# Substitutions in a minibinder for a YhcH/YjgK/YiaL family protein

The starting design is a 74-residue minibinder that rests two helices against its target, a YhcH/YjgK/YiaL family protein from Bacteroidales.

Target sequence: MVVDKFENLEKYASLNPLFAEAIKFLKTTDLNAQELGKIKLQGDDLVVNFSQTNPKTKEEAKLETHNRFIDIQIPLSGVEVMGYTPREDLPEAEYNADKDISFYHGLAESYIPVKPEMFVIFFPQDAHAPGVTPDGVKKVIVKVLV

Starting design: SVESLRDALDDARFELAVLISDYEYGKREARARGINVPAELARLKAAFERQRGRQLGLIANVERMLAAAIRRQQ

Structure prediction before any mutation:
């Protein structure tokens, strides 16, 4: 898991072949002006999703993992608290291959306040519980093929 | 685009199914614990109805955007 300031994004470009293109998009696009929905930067291998979340408490947010994709997540309209648990600390869970997702019950081990000037990278070994906000948040998620 | 909005709608409907599944699990857990079960079930129901209501609102918004996008293609 990586948590850092948006201005440091380029420092992580070597972690995946598609990160350079993802980072270029994120740094050169007016993210706050984007319509909701998905943008395919490189077919299904690199997809950007702009979404509006519902309000959630820590108890309502679910822990999830992905097998095929890395998440780059940036809240745009306010602070989003995100839960984190190392996947190896969790029991085996059913995997939905069509959605590339597994869900886990219970609270995360840690909760991190993520501001609009920050980003988080979640790898397949990082279980995460996003969406903890009092009022919901506009956010961008970049899905990057492992 | 119409394809992008159809994908968003499918994702939003999947999240609703997850909310329902989680609610059923929470009720089973509350009954198994056996502590203040009527009050705990009421709390879980109230939380679920709020989440469900908000998720149905999101689905309705995406449905409206999709219908508008389809009309623009005609």
């Amino acid at each position: 898991m990586v948590v850092d300031k948006f201005e440091n994004l380029e420092k992580y470009a070597s972690l995946n072949p598609l990160f350079a293109e993802a980072i270029k998009f994120l740094k050169t696009t007016d993210l706050n002006a984007q319509e909701l929905g998905k943008i395919k930067l490189q077919g299904d291998d690199l997809v950007v999703n702009f979404s509006q979340t519902n309000p959630k408490t820590k108890e309502e947010a679910k822990l999830e993992t992905h097998n095929r994709f890395i998440d780059i997540q940036i809240p745009l309209s306010g602070v989003e608290v995100m839960g984190y648990t190392p996947r190896e600390d969790l029991p085996e869970a059913e995997y939905n291959a069509d959605k590339d997702i597994s869900f886990y019950h219970g609270l995360a081990e840690s909760y991190i306040p993520v501001k609009p000037e920050m980003f988080v990278i979640f790898f397949p070994q990082d279980a995460h519980a996003p969406g903890v906000t009092p009022d919901g948040v506009k956010k961008v998620i970049v899905k990057v093929l492992v | 685009s119409v394809e992008s909005l159809r994908d968003a709608l499918d994702d939003a409907r999947f999240e609703l199914a997850v909310l329902i599944s989680d609610y059923e699990y929470g009720k089973r857990e509350a009954r198994a614990r056996g502590i203040n079960v009527p009050a705990e079930l009421a709390r879980l129901k109230a939380a679920f109805e709020r989440q469900r209501g908000r998720q149905l609102g999101l689905i309705a918004n995406v449905e409206r955007m999709l219908a508008a996008a389809i009309r623009r293609q005609q």

On helix 1, the binder's E3, D10, D11, E15 and D22 form salt bridges with target lysines. S4 hydrogen-bonds to the backbone of target K38, and F14 lies against target K99, I101 and F103. On helix 2, Q51, R54 and Q55 meet the target around N54, P55 and E60.

No experiment stands behind these structures or binding outcomes; all are computed predictions. Each variant is compared with the template, meaning the best design so far.

Variant 1. Binder L58, on helix 2, grazes target Q52. Would L58F be worth keeping for predicted binding? Result: Not especially; it barely changes, and the template stays. The phenylalanine finds no steady contact, so its extra bulk appears to go unused.

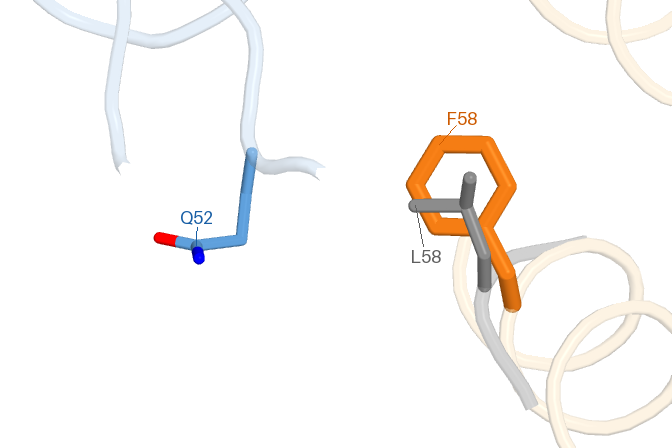
L58F beside target Q52, with the old side chain in gray, the new one in orange and the target in blue. Each close-up shows one of several predicted models, with close polar atoms joined by dashes; the text counts only contacts that most of the models share.

Variant 2. D22, on helix 1, lies against target K62 and forms a salt bridge with it. Which is predicted to bind more strongly, D22M or the template? Result: Neither; they look equivalent, and D22 stays. Methionine touches target K62 and H105, perhaps making up for the lost charge pair. Elsewhere, binder F14 reaches target N96, while S4 loses its hydrogen bond.

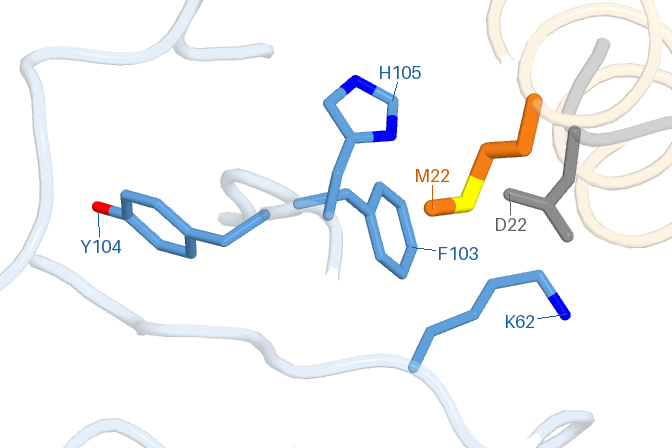
D22M with target K62, F103, Y104 and H105.

Variant 3. Q51, on helix 2, rests against target E60. Can Q51Y out-bind the template in the prediction? Result: No, it falls short and is dropped. Tyrosine leaves target E60 to touch and hydrogen-bond with target K56. The large ring may fit poorly beside the glutamate, and its new partner apparently does not compensate.

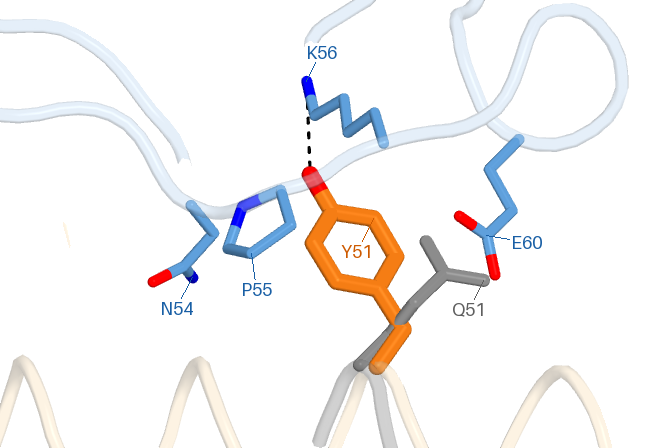
Q51Y with target N54, P55, K56 and E60.

Variant 4. Y25, on helix 1, leans on target H105. If Y25E were adopted, would modelled binding benefit? Result: Not noticeably, so Y25 remains. Glutamate only brushes the histidine, while binder D7 gains contact with target K38. The aromatic contact seems dispensable.

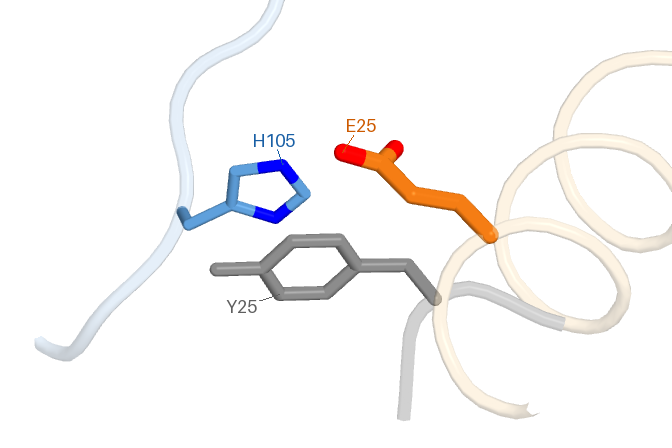
Y25E beside target H105.

Variant 5. A12, on helix 1, has no steady contact with the target. How does A12Y rank against the template in predicted binding? Result: The variant appears stronger and becomes the template. Tyrosine lightly touches S51 and Q52 on a target strand, and binder L58 now settles against target Q52 and N54. The larger side chain probably fills a gap and helps seat both helices.

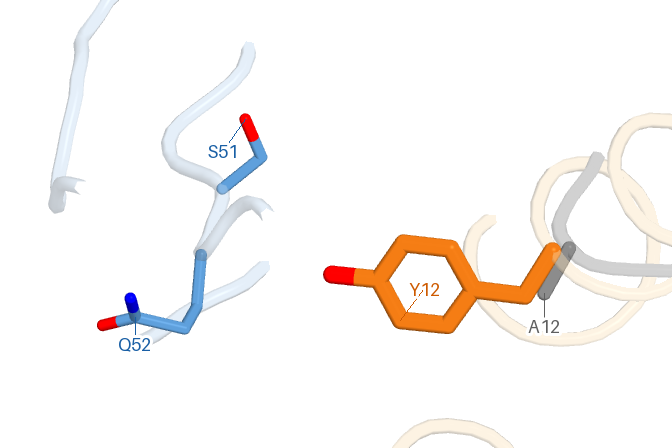
A12Y with target S51 and Q52.

Variant 6. A8, one turn earlier on helix 1, also lacks a steady contact. Can A8L be expected to out-bind the template? Result: Yes, by a large margin, and it is carried forward. Leucine covers target L36 and G37, where glycine's lack of a side chain plausibly leaves room for a hydrophobic group. Binder S4 gains a backbone-to-backbone hydrogen bond with target K38, and Y12 closes onto target S51, although D11 loses its salt bridge to target K99.

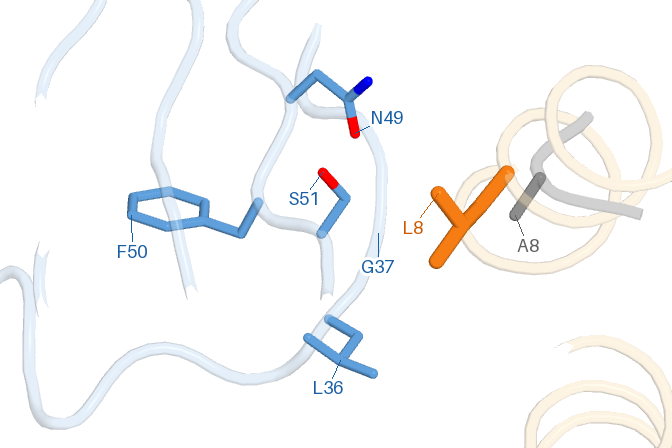
A8L with target L36, G37, N49, F50 and S51.

Variant 7. A47, on helix 2, makes no lasting target contact. Would A47M be worth adopting for computed binding? Result: Not especially; there is little change, and the template stands. Methionine reaches E59 and E60 on a target helix, and binder R43 pairs with target E59. These contacts may be too exposed to solvent to add much alone.

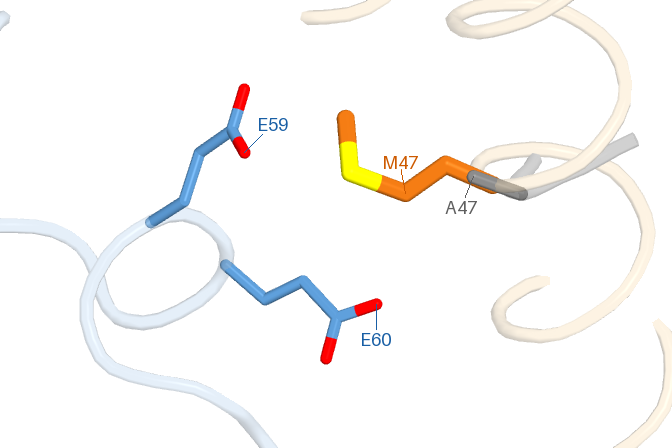
A47M with target E59 and E60.

Variant 8. On helix 1, L5 grazes target L36, while Y12 rests on target S51 and hydrogen-bonds to the backbone of target Q52. Which is predicted to bind more strongly, the template or L5G with Y12F? Result: The template does, and it is retained. G5 has no steady contact, F12 only skims the strand, and binder S4 trades its hydrogen bonds for simple contact with target G37 and K38. Losing the tyrosine hydroxyl could be responsible, as could glycine loosening the helix; this pair cannot separate the two.

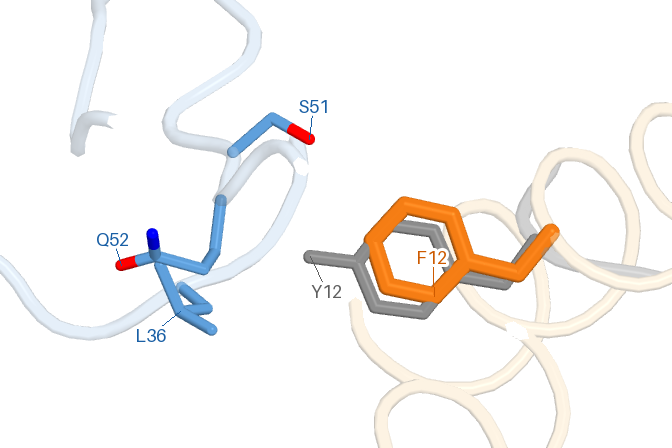
Y12F with target L36, S51 and Q52.

Variant 9. N61, on helix 2, brushes target L36. Can N61V out-bind the template in the model? Result: No, it ties, and N61 stays. Valine makes no steady contact, which suggests that it sits too far out for its hydrophobicity to help.

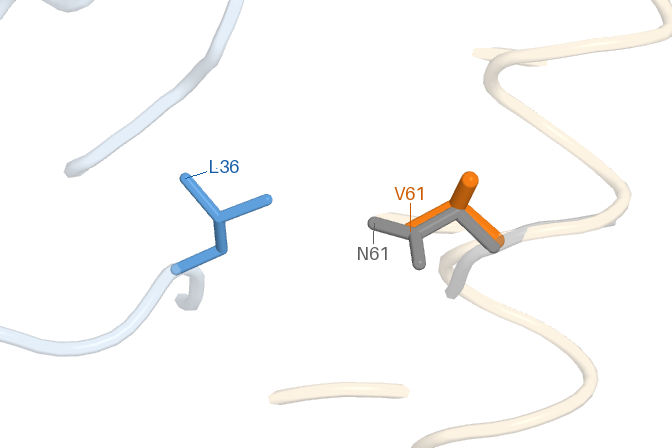
N61V beside target L36.

Variant 10. S4, on helix 1, hydrogen-bonds to the backbone of target K38 through both its side chain and its own backbone. Binder R54, on helix 2, lies along target N54 and P55. Would S4A with R54M be worth keeping? Result: Not especially; predicted binding hardly moves, and neither is adopted. Alanine keeps the backbone-to-backbone bond and fits against target G37 and K38. Methionine preserves arginine's contacts, and binder R50 gains a salt bridge to target E60. In this pairing, neither the serine hydroxyl nor the arginine charge seems essential.

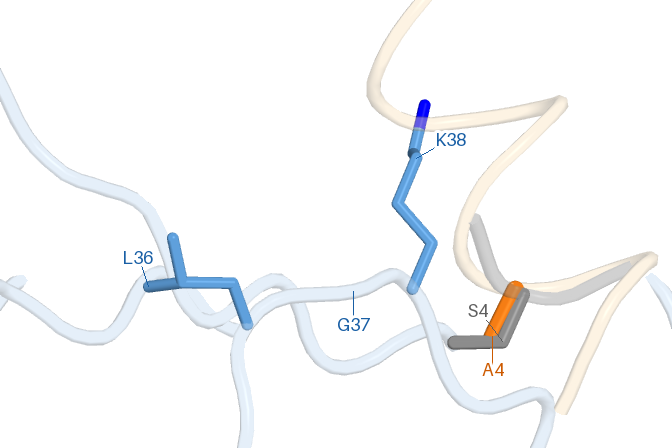
S4A with target L36, G37 and K38.

Variant 11. L8, on helix 1, covers target L36 and G37, and M65, on helix 2, also touches target L36. How does L8H with M65Y rank against the template? Result: The template is predicted to bind far more strongly, so both are dropped. Histidine contacts target G37 and S51, but neither new residue holds target L36. Binder S4 loses its backbone-to-backbone bond and Y12 slips off target S51, though D11 regains its salt bridge to target K99. Lost hydrophobic packing is the likely cause, with each substitution's share unknown.

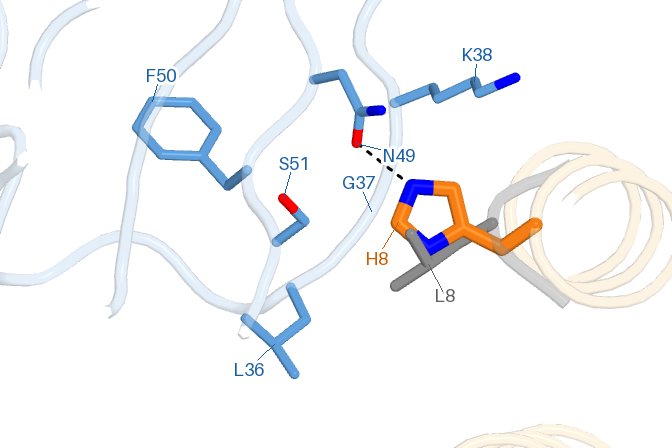
L8H with target L36, G37, K38 and N49 to S51.

Variant 12. D7, on helix 1, sits against target K38. Can D7N be expected to out-bind the template? Result: No, it ties and is not kept. Asparagine holds the same contact, so the charge here seems unnecessary. Binder S4 loses its side-chain hydrogen bond but nestles against target G37 and K38, and D11 adds packing against that lysine.

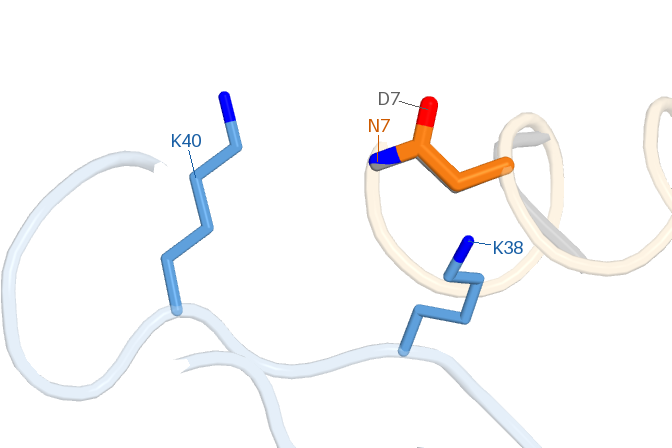
D7N with target K38 and K40.

Variant 13. S4 holds the start of helix 1 to the backbone of target K38 through hydrogen bonds. Would S4Q be worth adopting? Result: No, predicted binding declines, and serine stays. Glutamine touches target K38 and keeps the backbone-to-backbone bond, but loses the side-chain bond. Alanine also lacks that bond in variant 10 without evident cost, so bulk is the likelier problem, although R54M complicates that comparison.

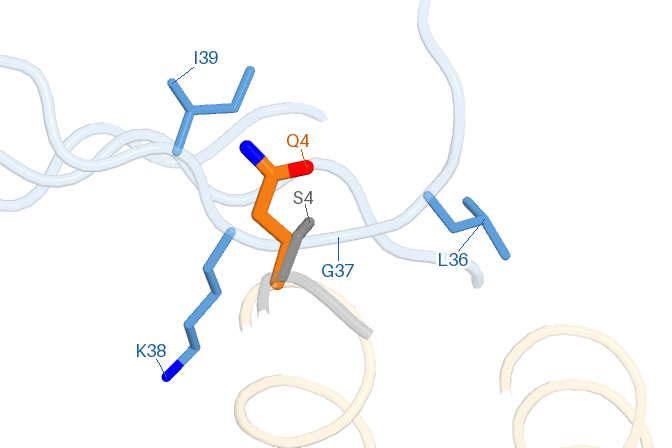
S4Q with target L36, G37, K38 and I39.

Variant 14. Q51, on helix 2, contacts target E60. Which binds more strongly in the prediction, Q51H or the template? Result: Neither stands out, and glutamine stays. Histidine remains against target E60 and adds a hydrogen bond to it. Alongside Q51Y, this suggests that staying on the glutamate matters more than gaining a hydrogen bond.

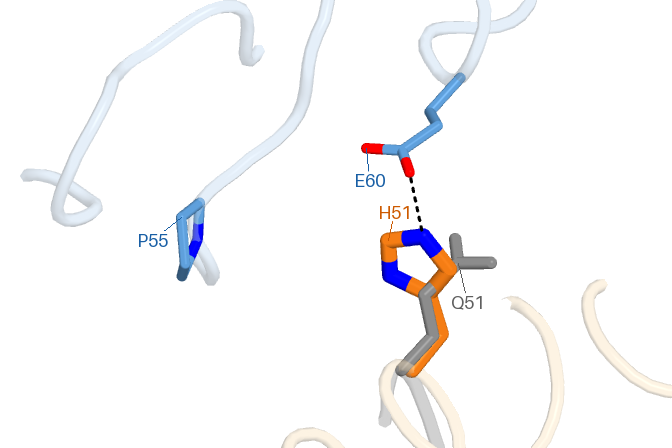
Q51H with target P55 and E60.

Variant 15. Binder R54, on helix 2, runs along N54 and P55 in a target loop. Can R54K surpass the template in computed binding? Result: No, it draws level, leaving the template unchanged. Lysine makes the same contacts, as methionine does in variant 10, so arginine's particular tip probably contributes little.

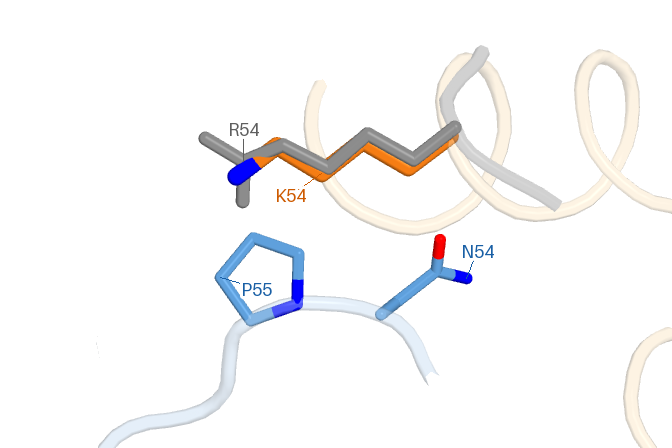
R54K with target N54 and P55.

Variant 16. V18, on helix 1, presses against target K62 and F103. If V18G were adopted, would predicted binding benefit? Result: Not especially; it stays about the same, and valine is retained. Glycine gives up both contacts. The contacts do not explain why this costs so little.

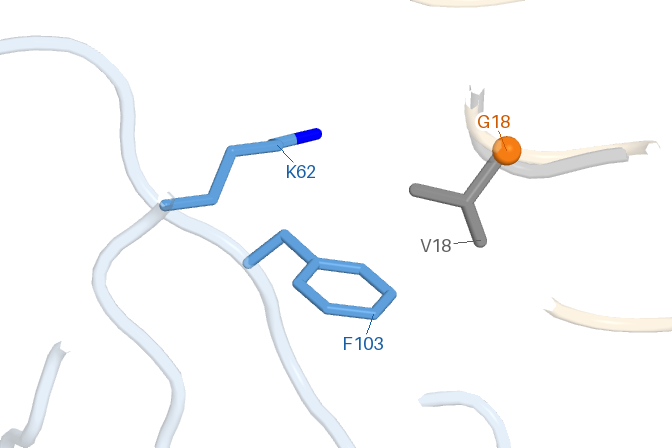
V18G with target K62 and F103.

Variant 17. On helix 2, A47 has no steady partner, and R54 lies on target N54 and P55. How does A47M with R54G rank against the template in modelled binding? Result: The variant appears stronger and becomes the template. Methionine meets target E59 and E60, while glycine only grazes target N54. Binder R43 and R50 form salt bridges with target E59 and E60 respectively, and L58 adds target T53. Because A47M alone ties in variant 7, glycine appears to help in its company, perhaps by letting helix 2 settle closer. R54G alone is untested.

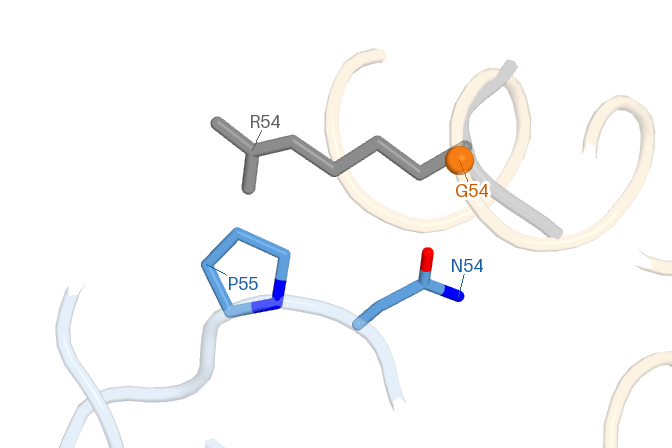
R54G with target N54 and P55.

Variant 18. L58, on helix 2, now lies across target Q52, T53 and N54. Can L58K out-bind the template in the prediction? Result: No, it falls short, and leucine stays. Lysine hydrogen-bonds to the backbone of target Q52 but keeps close packing only with target N54. Binder S4 loses its backbone-to-backbone bond, and Y12 swaps packing against target S51 for a hydrogen bond to it. A flexible, charged side chain probably fills this spot less well than a nonpolar one.

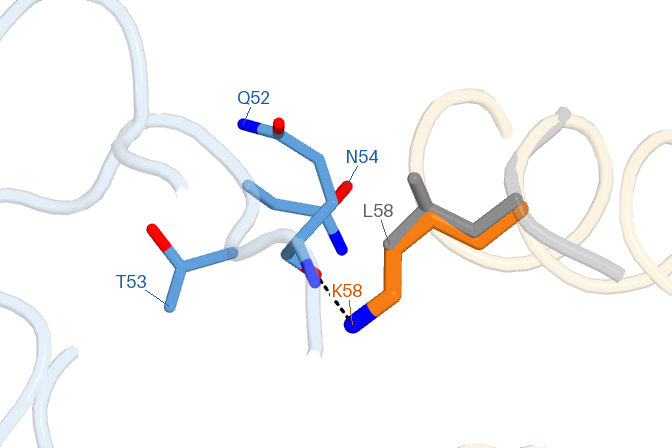
L58K with target Q52, T53 and N54.

The best design overall is variant 17, which carries A8L, A12Y, A47M and R54G. Its predicted binding is far better than the starting design's, and its interface is modelled with confidence.

Final design: SVESLRDLLDDYRFELAVLISDYEYGKREARARGINVPAELARLKAMFERQRGGQLGLIANVERMLAAAIRRQQ

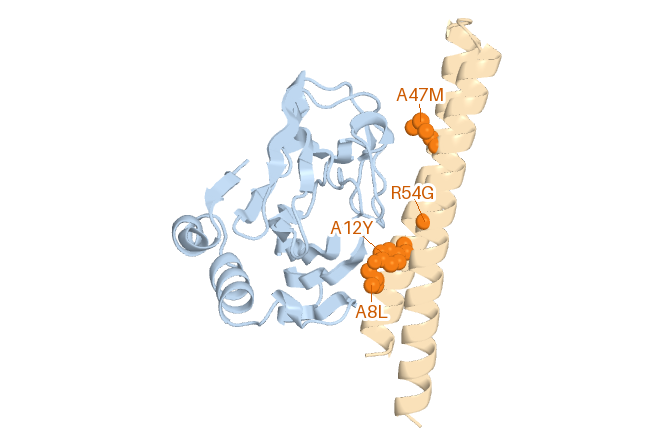
The final complex, with the target in pale blue, the binder in pale orange and the side chains that differ from the start as orange spheres.

What does this target want from a binder? The predictions most strongly favor a hydrophobic side chain, here leucine, at binder position 8 over target L36 and G37. They also favor tyrosine at 12 against target S51 and Q52, a nonpolar residue at 58 beside it, and a small residue at 4, where the two backbones meet. On helix 2, they favor methionine at 47 together with glycine at 54, and glutamine or histidine at 51 against target E60. Binder F14, M65 and several salt bridges complete the modelled interface, though the separate worth of most is untested.

The predictions disfavor glutamine at 4, tyrosine at 51, lysine at 58, L5G with Y12F, and above all L8H with M65Y. Binder positions 7, 18, 22, 25 and 61 tolerate the substitutions tried. The patch to protect appears to be target L36 to K38, together with the neighboring stretch from S51 to N54.